The binder, a nanobody, covered a surface where β-strands, helices and adjoining loops meet on a BolA family transcriptional regulator from Alphaproteobacteria. No experiment was performed, so all structures and changes in binding described here are computed.

Target sequence: MNAKIKISTSIEQKLKKEFSPIKLIIQDVSEMHRGHAGFKEGGESHFIIKIKSNFFKNMNKLQIHRSINEVLNEEWANGVHSISIQTEF

Starting nanobody: QVQLVESGGGSVQAGGSLRLSCAASGYTDSIATMGWFRQAPGKEREGVAALNVYLGSTYYADSVKGRFTVSLDNAKNTVYLQMNSLKPEDTALYYCAAGKFQTREPLSPGEYDYWGQGTQVTVSA

The predicted pose of the binder on its target:
């Protein structure tokens, strides 16, 4: 018996586990990209991730983006087409 | 708001070289991808080259691989397209584009949020 887990839920669980964020907002913005490559009905292709974490205090933007992409490697493989990572909000 | 200004276009004979520049200004901290696109008269706009700002990965259309090189100068917020061994087929209006998203399809224009006005490249036989 396999339960289907939404990609947004998987992203949330992984980022909470790895970075213990002070603030985490995940927005599925796939509908704004209708008509483009990678669009699927039902969403989960395009995300905006807003994240604040004390783990990032001594990291530059390059390091932060690489760390997050490494954590979300499976989600990229499972249908995510585009991600915007925002750390200044 | 991000503004993109292209420069460096012009006329050159086949086999020649040009270097295009695209200066970005405004709220550039959110930019994850920068790319070059081109459009010839009567044709659709097509992706030429692109660069992931954070990861450094580069991407090229098959028609320009080995001839064009995209690069970024972070200190100047400027992306470049070095175009060597130019052919008449490269004649087009070249656009700089910037996007907020890291994407699996960086040569797709739909993944980009900001566009320059374009610079003309003309390659004569």
């Amino acid at each position: 018996m396999n339960a289907k887990i939404k990609i947004s839920t998987s992203i949330e669980q992984k980022l909470k586990k790895e970075f213990s964020p002070i603030k985490l907002i995940i927005q599925d913005v796939s509908e704004m990209h209708r008509g483009h490559a990678g669009f699927k009905e039902g969403g989960e292709s395009h995300f905006i991730i807003k994240i604040k974490s004390n783990f990032f205090k001594n990291m530059n933007k390059l390091q932060i983006h690489r760390s997050i992409n490494e954590v979300l490697n499976e989600e990229w493989a499972n249908g995510v087409h585009s991600i915007s990572i925002q750390t200044e909000f | 708001q991000v503004q993109l200004v292209e420069s460096g276009g012009g006329s050159v004979q086949a086999g020649g070289s040009l270097r295009l520049s695209c200066a970005a200004s405004g709220y550039t901290d959110s930019i994850a991808t920068m790319g070059w696109f081109r459009q010839a008269p009567g044709k659709e706009r097509e992706g030429v080259a692109a660069l992931n700002v954070y990861l450094g990965s580069t991407y090229y259309a098959d028609s320009v691989k080995g001839r064009f090189t995209v690069s970024l100068d972070n200190a100047k917020n400027t992306v470049y397209l070095q175009m060597n061994s130019l052919k008449p087929e490269d004649t087009a209006l070249y656009y700089c584009a910037a996007g907020k998203f890291q994407t699996r399809e960086p040569l797709s224009p739909g993944e980009y949020d900001y566009w320059g006005q374009g610079t003309q490249v003309t390659v004569s036989a």

Residues are numbered sequentially along each chain, not by an antibody scheme. Initially, the binder's CDR3 ran along the target strand around Ile83, while CDR1 and CDR2 met the helix bearing target Lys61, His65 and Arg66. Each variant was built on and compared with the template, the best design up to that point, and its swaps were carried forward only where stated.

## Variant 1

D29N+F101Y+E105Y+G110E was predicted to impair binding. In the template, CDR3 Phe101 lay against target Val29, His33, Ile48 and the strand from Ser82 to Ser84. Tyrosine adds a hydroxyl that may suit this partly nonpolar patch poorly. The variant could not be docked reliably, however, so its new contacts were unknown and no single swap could be blamed.

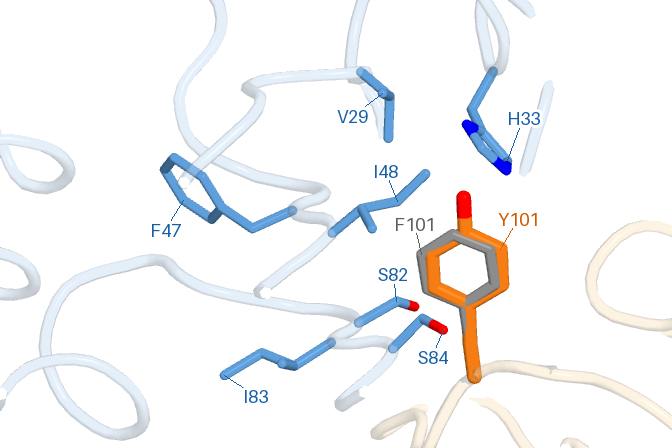
F101Y near target Val29, His33 and Ile48, with the old side chain in gray, the new one in orange and target residues in blue. Here and below, any dashes link polar atoms that lie close in one sampled model; only those that persist from model to model count as bonds in the text.

## Variant 2

Y54L+F101E+R104E+E105D was predicted to impair binding severely. No dependable complex emerged. The swaps removed the CDR2 ring resting on target Lys61 and His65, put a charge in place of Phe101, and reversed the charge of binder Arg104, which had hydrogen-bonded to the backbone of target Trp76. A glutamate carboxylate cannot donate that bond.

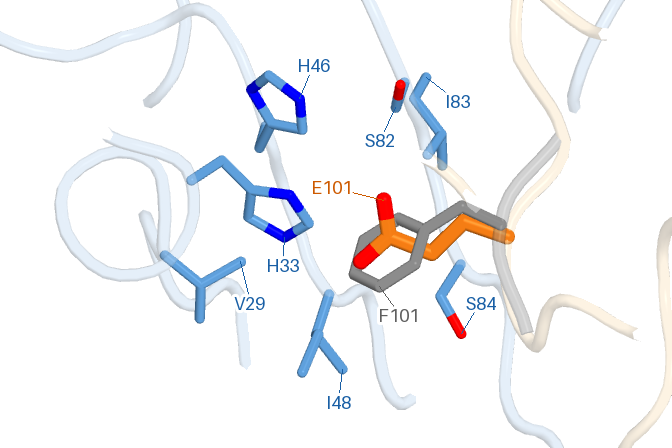
F101E near target Val29, Ile48 and Ile83, with the variant superimposed on the template's pose.

## Variant 3

R104K+G110V left predicted binding essentially unchanged. Binder Lys104 kept arginine's contacts with target Trp76 and His81 and added a hydrogen bond to the backbone of target Val80. Binder Val110 leaned on target His36, replacing glycine's backbone hydrogen bond. Binder Thr103 and Glu111 lost their bonds to target Ser82, so gains and losses may have cancelled. The starting design remained the template.

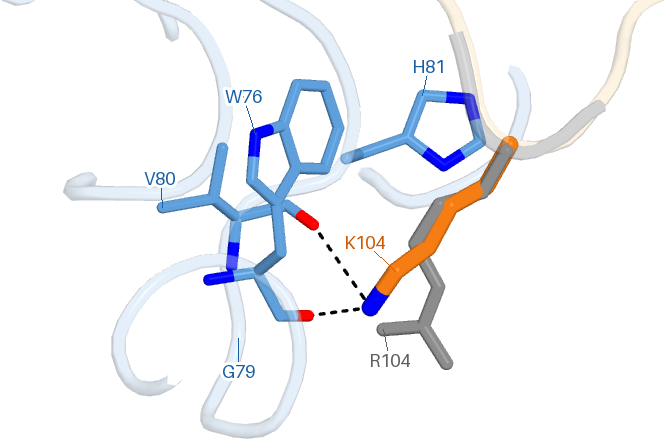
R104K beside target Trp76, Val80 and His81.

## Variant 4

For T28I+L55Q+K100L+G110D, the prediction was a large impairment of binding, and the binder's position was uncertain. Binder Thr28 had made no lasting contact, while Leu55 had rested on target Arg66. Binder Lys100 and Gly110 had bonded to target Ser84 and His36 through backbone atoms, which the swaps retain. The old contacts therefore offered no clear explanation.

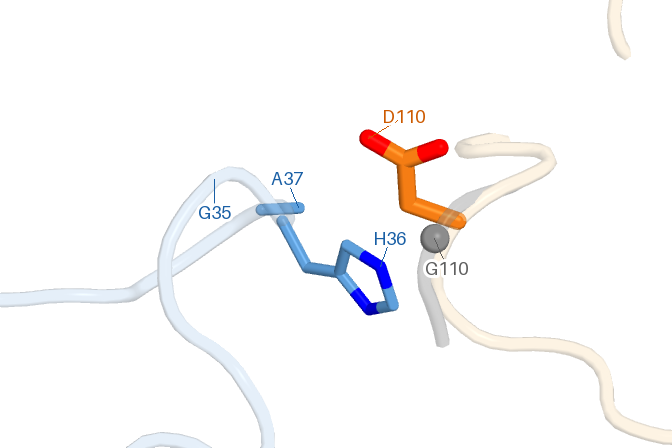
G110D beside target Gly35, His36 and Ala37.

## Variant 5

F101D+E111H was predicted to impair binding sharply. Both CDR3 positions had faced the target's strands, with Glu111 hydrogen-bonded to target His46, His81 and Ser82. Aspartate offers little of phenylalanine's nonpolar surface, and histidine lacks the carboxylate that suits such hydrogen-bond donors. Either loss could explain why the variant found no convincing placement.

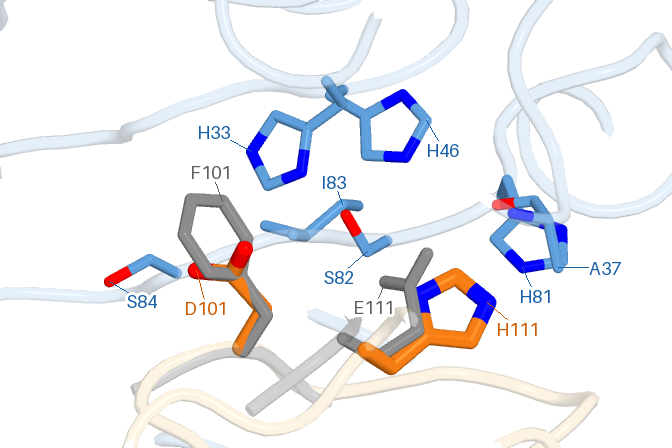
F101D and E111H near target His46, His81, Ser82 and Ile83.

## Variant 6

With L55A+R104N, predicted binding was greatly impaired, and the complex could not be modelled with confidence. Both swaps shortened a contacting side chain. Alanine probably could not cover target Arg66 as leucine had, and asparagine may have been too short to lie along target Trp76 and bond to its backbone.

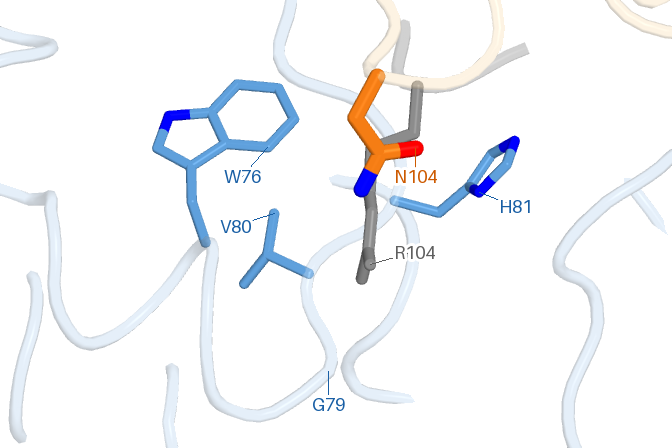
R104N beside target Trp76, Val80 and His81.

## Variant 7

Y54H+Q102Y was predicted to impair binding heavily, leaving no trustworthy arrangement to inspect. Binder Gln102 had hydrogen-bonded to target Asn69, touched Trp76 and paired its backbone with that of Ile83. A rigid tyrosine may fit badly between that helix and strand, although the smaller, more polar ring at binder position 54 could also have contributed.

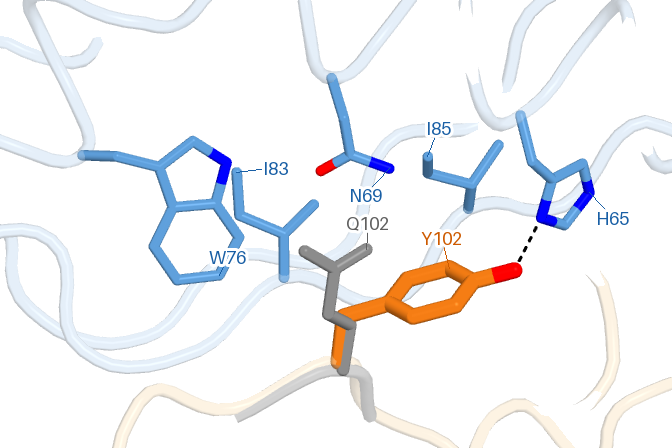
Q102Y among target Asn69, Trp76 and Ile83.

## Variant 8

D29Q+E111Y produced a large predicted impairment of binding. Glutamine removed a CDR1 negative charge near target Glu88, in principle a relief, but tyrosine replaced the carboxylate bonded to target His46, His81 and Ser82. Disruption of that polar network was a plausible cause, though the new contacts could not be established.

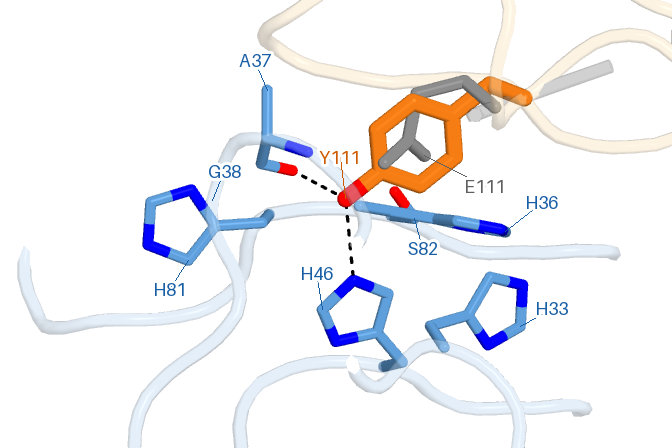
E111Y near target His46, His81 and Ser82.

## Variant 9

F101H+E105D was predicted to impair binding substantially, with the docking unresolved. Histidine kept a ring at binder position 101, but a smaller and more polar one to set against target Val29 and Ile48. Aspartate kept the charge of binder Glu105 while shortening the chain that had lain against target His81. Preserving ring character and charge was apparently not enough.

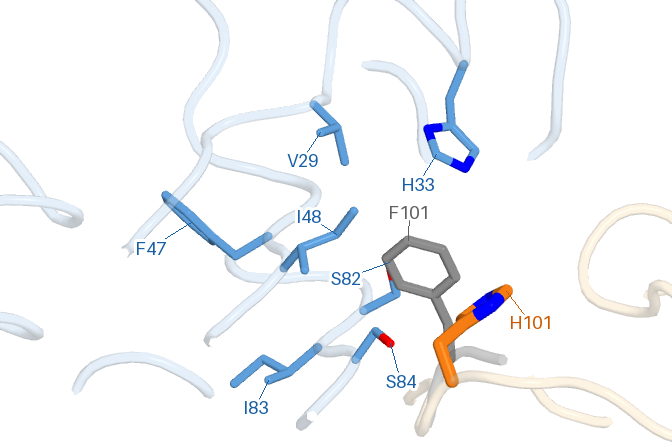
F101H near target Val29, Ile48 and Ile83.

## Variant 10

D29N+Y54H+Q102Y+E105K was predicted to impair binding severely. It repeated the swaps of variant 7, neutralized binder position 29 and reversed the charge beside target His81. These additions did not restore a credible complex, consistent with a need for binder Tyr54, Gln102 or both.

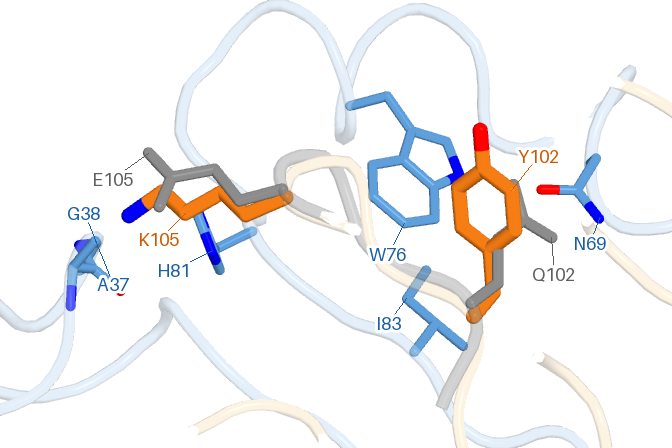
Q102Y and E105K near target Asn69, Trp76 and His81, with the variant overlaid on the template's pose.

## Variant 11

For L55F+T103I, a major impairment of binding was predicted, and the orientation remained in doubt. Isoleucine lacks a hydroxyl like the one through which binder Thr103 could bond to target Ser82, while phenylalanine added bulk beside target Arg66. Either the missing polar group or crowding at the helix may have mattered.

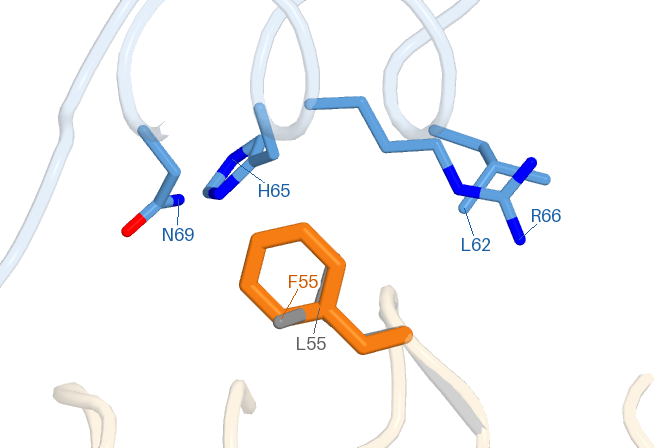
L55F near target Leu62, Arg66 and Asn69, with the variant superimposed on the template's pose.

## Variant 12

D29E+S30D+V53I+R104K was predicted to improve binding. Binder Asp29 had bonded to target Lys61 through its backbone, whereas the longer Glu29 lay against that lysine and formed a salt bridge, though it stayed near the like-charged target Glu88. Binder Asp30 newly grazed Lys61, and position 53 still had no persistent contact. Binder Lys104 again reached the backbones of target Trp76 and Val80.

Better charge pairing in CDR1 was a plausible source of the gain, but no swap was isolated. All four were carried into the new template.

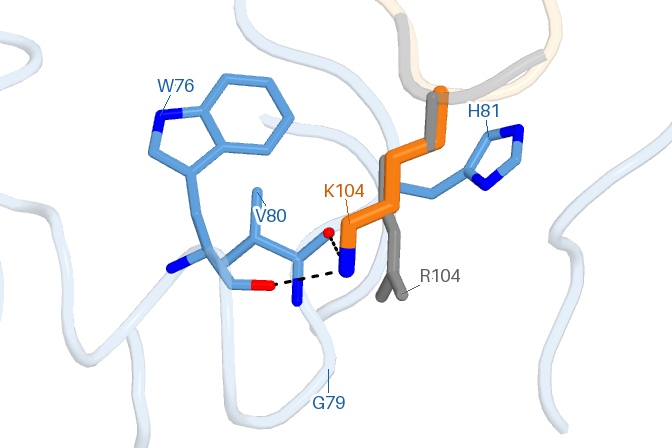
R104K next to target Trp76, Val80 and His81.

## Variant 13

E29M+Y54I+L55W+K104T was predicted to impair binding greatly. Binder Met29 still touched target Lys61 but could not form the salt bridge. Binder Ile54 kept contact with target His65 while losing Lys61 and Leu62, and the short Thr104 gave up the bonds to the target Trp76 and Val80 backbones.

The variant also gained contacts: binder Trp55 rested on target Arg66, and new hydrogen bonds formed to target Lys61, Arg66 and His81. These apparently did not compensate.

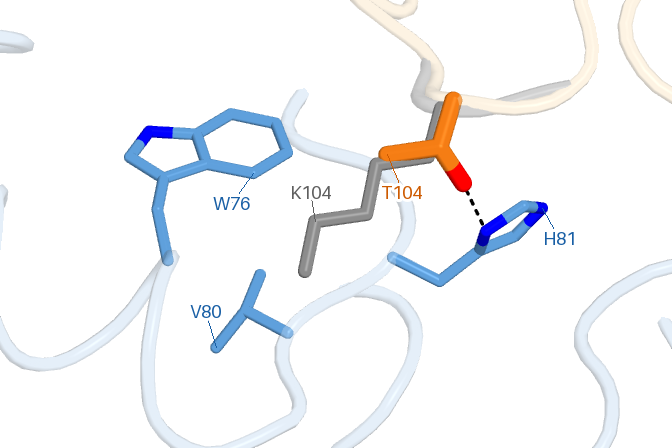
K104T beside target Trp76, Val80 and His81.

## Variant 14

Y54R+L55N, confined to CDR2, was predicted to impair binding markedly. Binder Tyr54 had spanned target Lys61, Leu62 and His65, but arginine retained only His65 and brought positive charge to an already basic helix. Position 55 traded a glancing contact with target Arg66 for one with Leu62. Binder Gln102 also lost contact with target Trp76, suggesting that the disturbance reached CDR3.

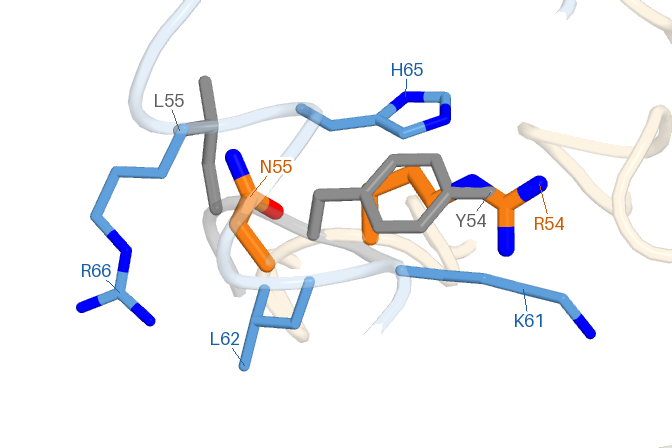
Y54R and L55N against target Lys61, Leu62, His65 and Arg66.

## Variant 15

Y27F+G110V was predicted to improve binding greatly. Binder Tyr27 had only brushed target Glu88, and Phe27 made no consistent contact. Binder Val110 supplied a nonpolar side chain against target His36, which glycine had merely skimmed. Elsewhere, binder Asp30 settled against target Lys61 and His65 and hydrogen-bonded to the latter, while binder Glu29 and Phe101 lost their close contacts with target Lys61 and His33, respectively.

G110V had been part of the neutral variant 3, so the gain may have depended on a repositioned CDR1 or on the new background. Both swaps entered the template.

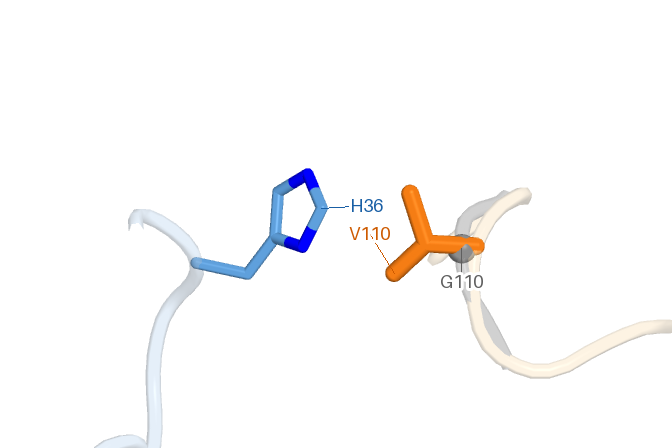
G110V beside target His36.

## Variant 16

D30S+K104R, which restored two starting residues, was predicted to impair binding strongly. In the template, binder Asp30 formed a salt bridge with target Lys61 and hydrogen bonds with His65, Gln86 and Thr87. Serine, short and uncharged, kept only faint contacts in this area. Binder Arg104 lost the bond to the target Val80 backbone, and binder Thr103 and Glu111 switched their hydrogen bonds from target Ser82 to His81. Loss of the Asp30 network seemed the likelier cause, though the swaps were not separated.

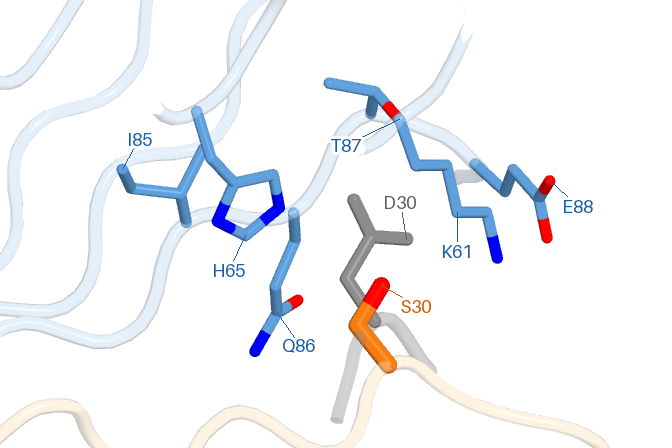
D30S among target Lys61, His65, Gln86 and Thr87.

## Variant 17

With D30S+A32V+L55Y+K100G, binding was predicted to be far poorer. Binder Ser30 made no stable contact, and Gly100 kept the backbone bond to target Ser84 but lost lysine's side-chain contact there. Binder Val32 just reached target His65, while Tyr55 lay against target Leu62 and Arg66 and bonded to Asn69. Even with binder Lys104 retained, these additions did not offset the losses, again consistent with a role for Asp30.

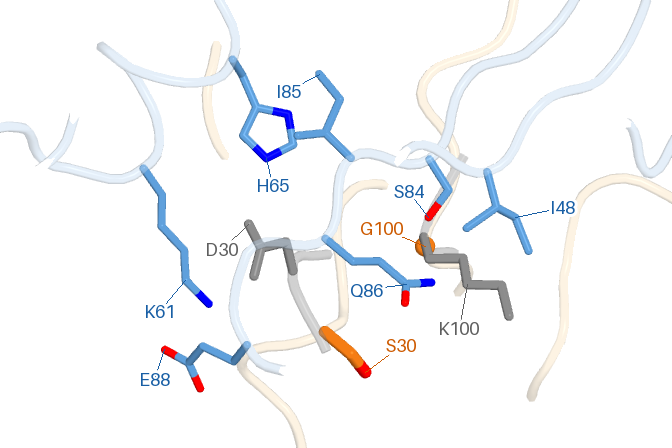
D30S and K100G near target Lys61, His65, Ser84 and Gln86.

## Variant 18

K100S+F101S+Q102L+E111H was predicted to impair binding severely. Binder Ser101 lost phenylalanine's contacts with target Val29 and Ile48, Leu102 could not hydrogen-bond to target Asn69, and His111 only grazed the target His46 and Ser82 that glutamate had bonded. Backbone bonds to target Ile83 and Ser84 survived, and binder Ser100 added a bond to Ser84. Backbone pairing thus appeared insufficient without the surrounding side chains.

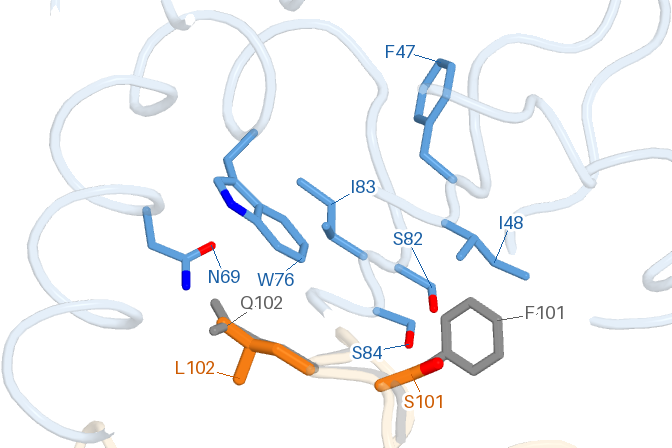
Q102L and F101S near target Ile48, Asn69, Trp76 and Ile83.

## Final design and interface preferences

Variant 15 was the best design overall, carrying Y27F+D29E+S30D+V53I+R104K+G110V. It was predicted to bind far better than the starting nanobody, and its interface was modelled with confidence.

Final nanobody: QVQLVESGGGSVQAGGSLRLSCAASGFTEDIATMGWFRQAPGKEREGVAALNIYLGSTYYADSVKGRFTVSLDNAKNTVYLQMNSLKPEDTALYYCAAGKFQTKEPLSPVEYDYWGQGTQVTVSA

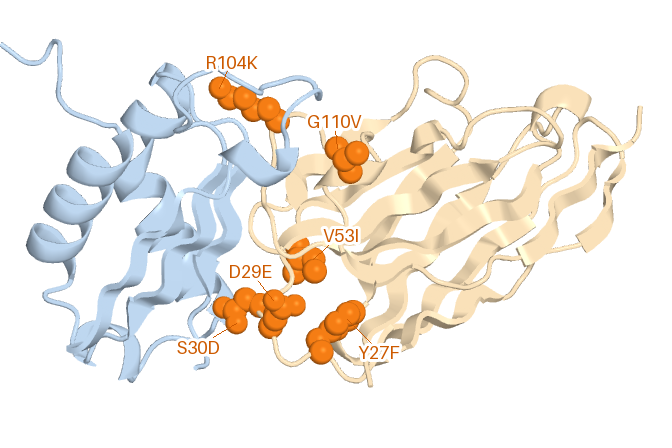
The whole final complex, with the target in pale blue, the binder in pale orange and side chains that differ from the start as orange spheres.

Because swaps always came in groups, preferences at individual positions remained inferences. The predictions favored a CDR3 whose backbone bonded to target His81, Ile83 and Ser84. Along it, they favored a nonpolar ring at binder position 101 over target Val29 and Ile48, glutamine at 102 for target Asn69, and a long, positive side chain at 104 beside target Trp76. Threonine at 103 and glutamate at 111 suited the polar patch around target Ser82, while glutamate at 105 and valine at 110 lay against target His81 and His36, respectively.

At the target's Lys61 and His65, the predictions favored aspartate at binder position 30, despite nearby target Glu88, and a broad tyrosine ring at 54. They disfavored variants with a polar or charged residue at 101, a short or acidic one at 104, a replacement for Tyr54 or Gln102, or loss of the carboxylate at 30 or 111.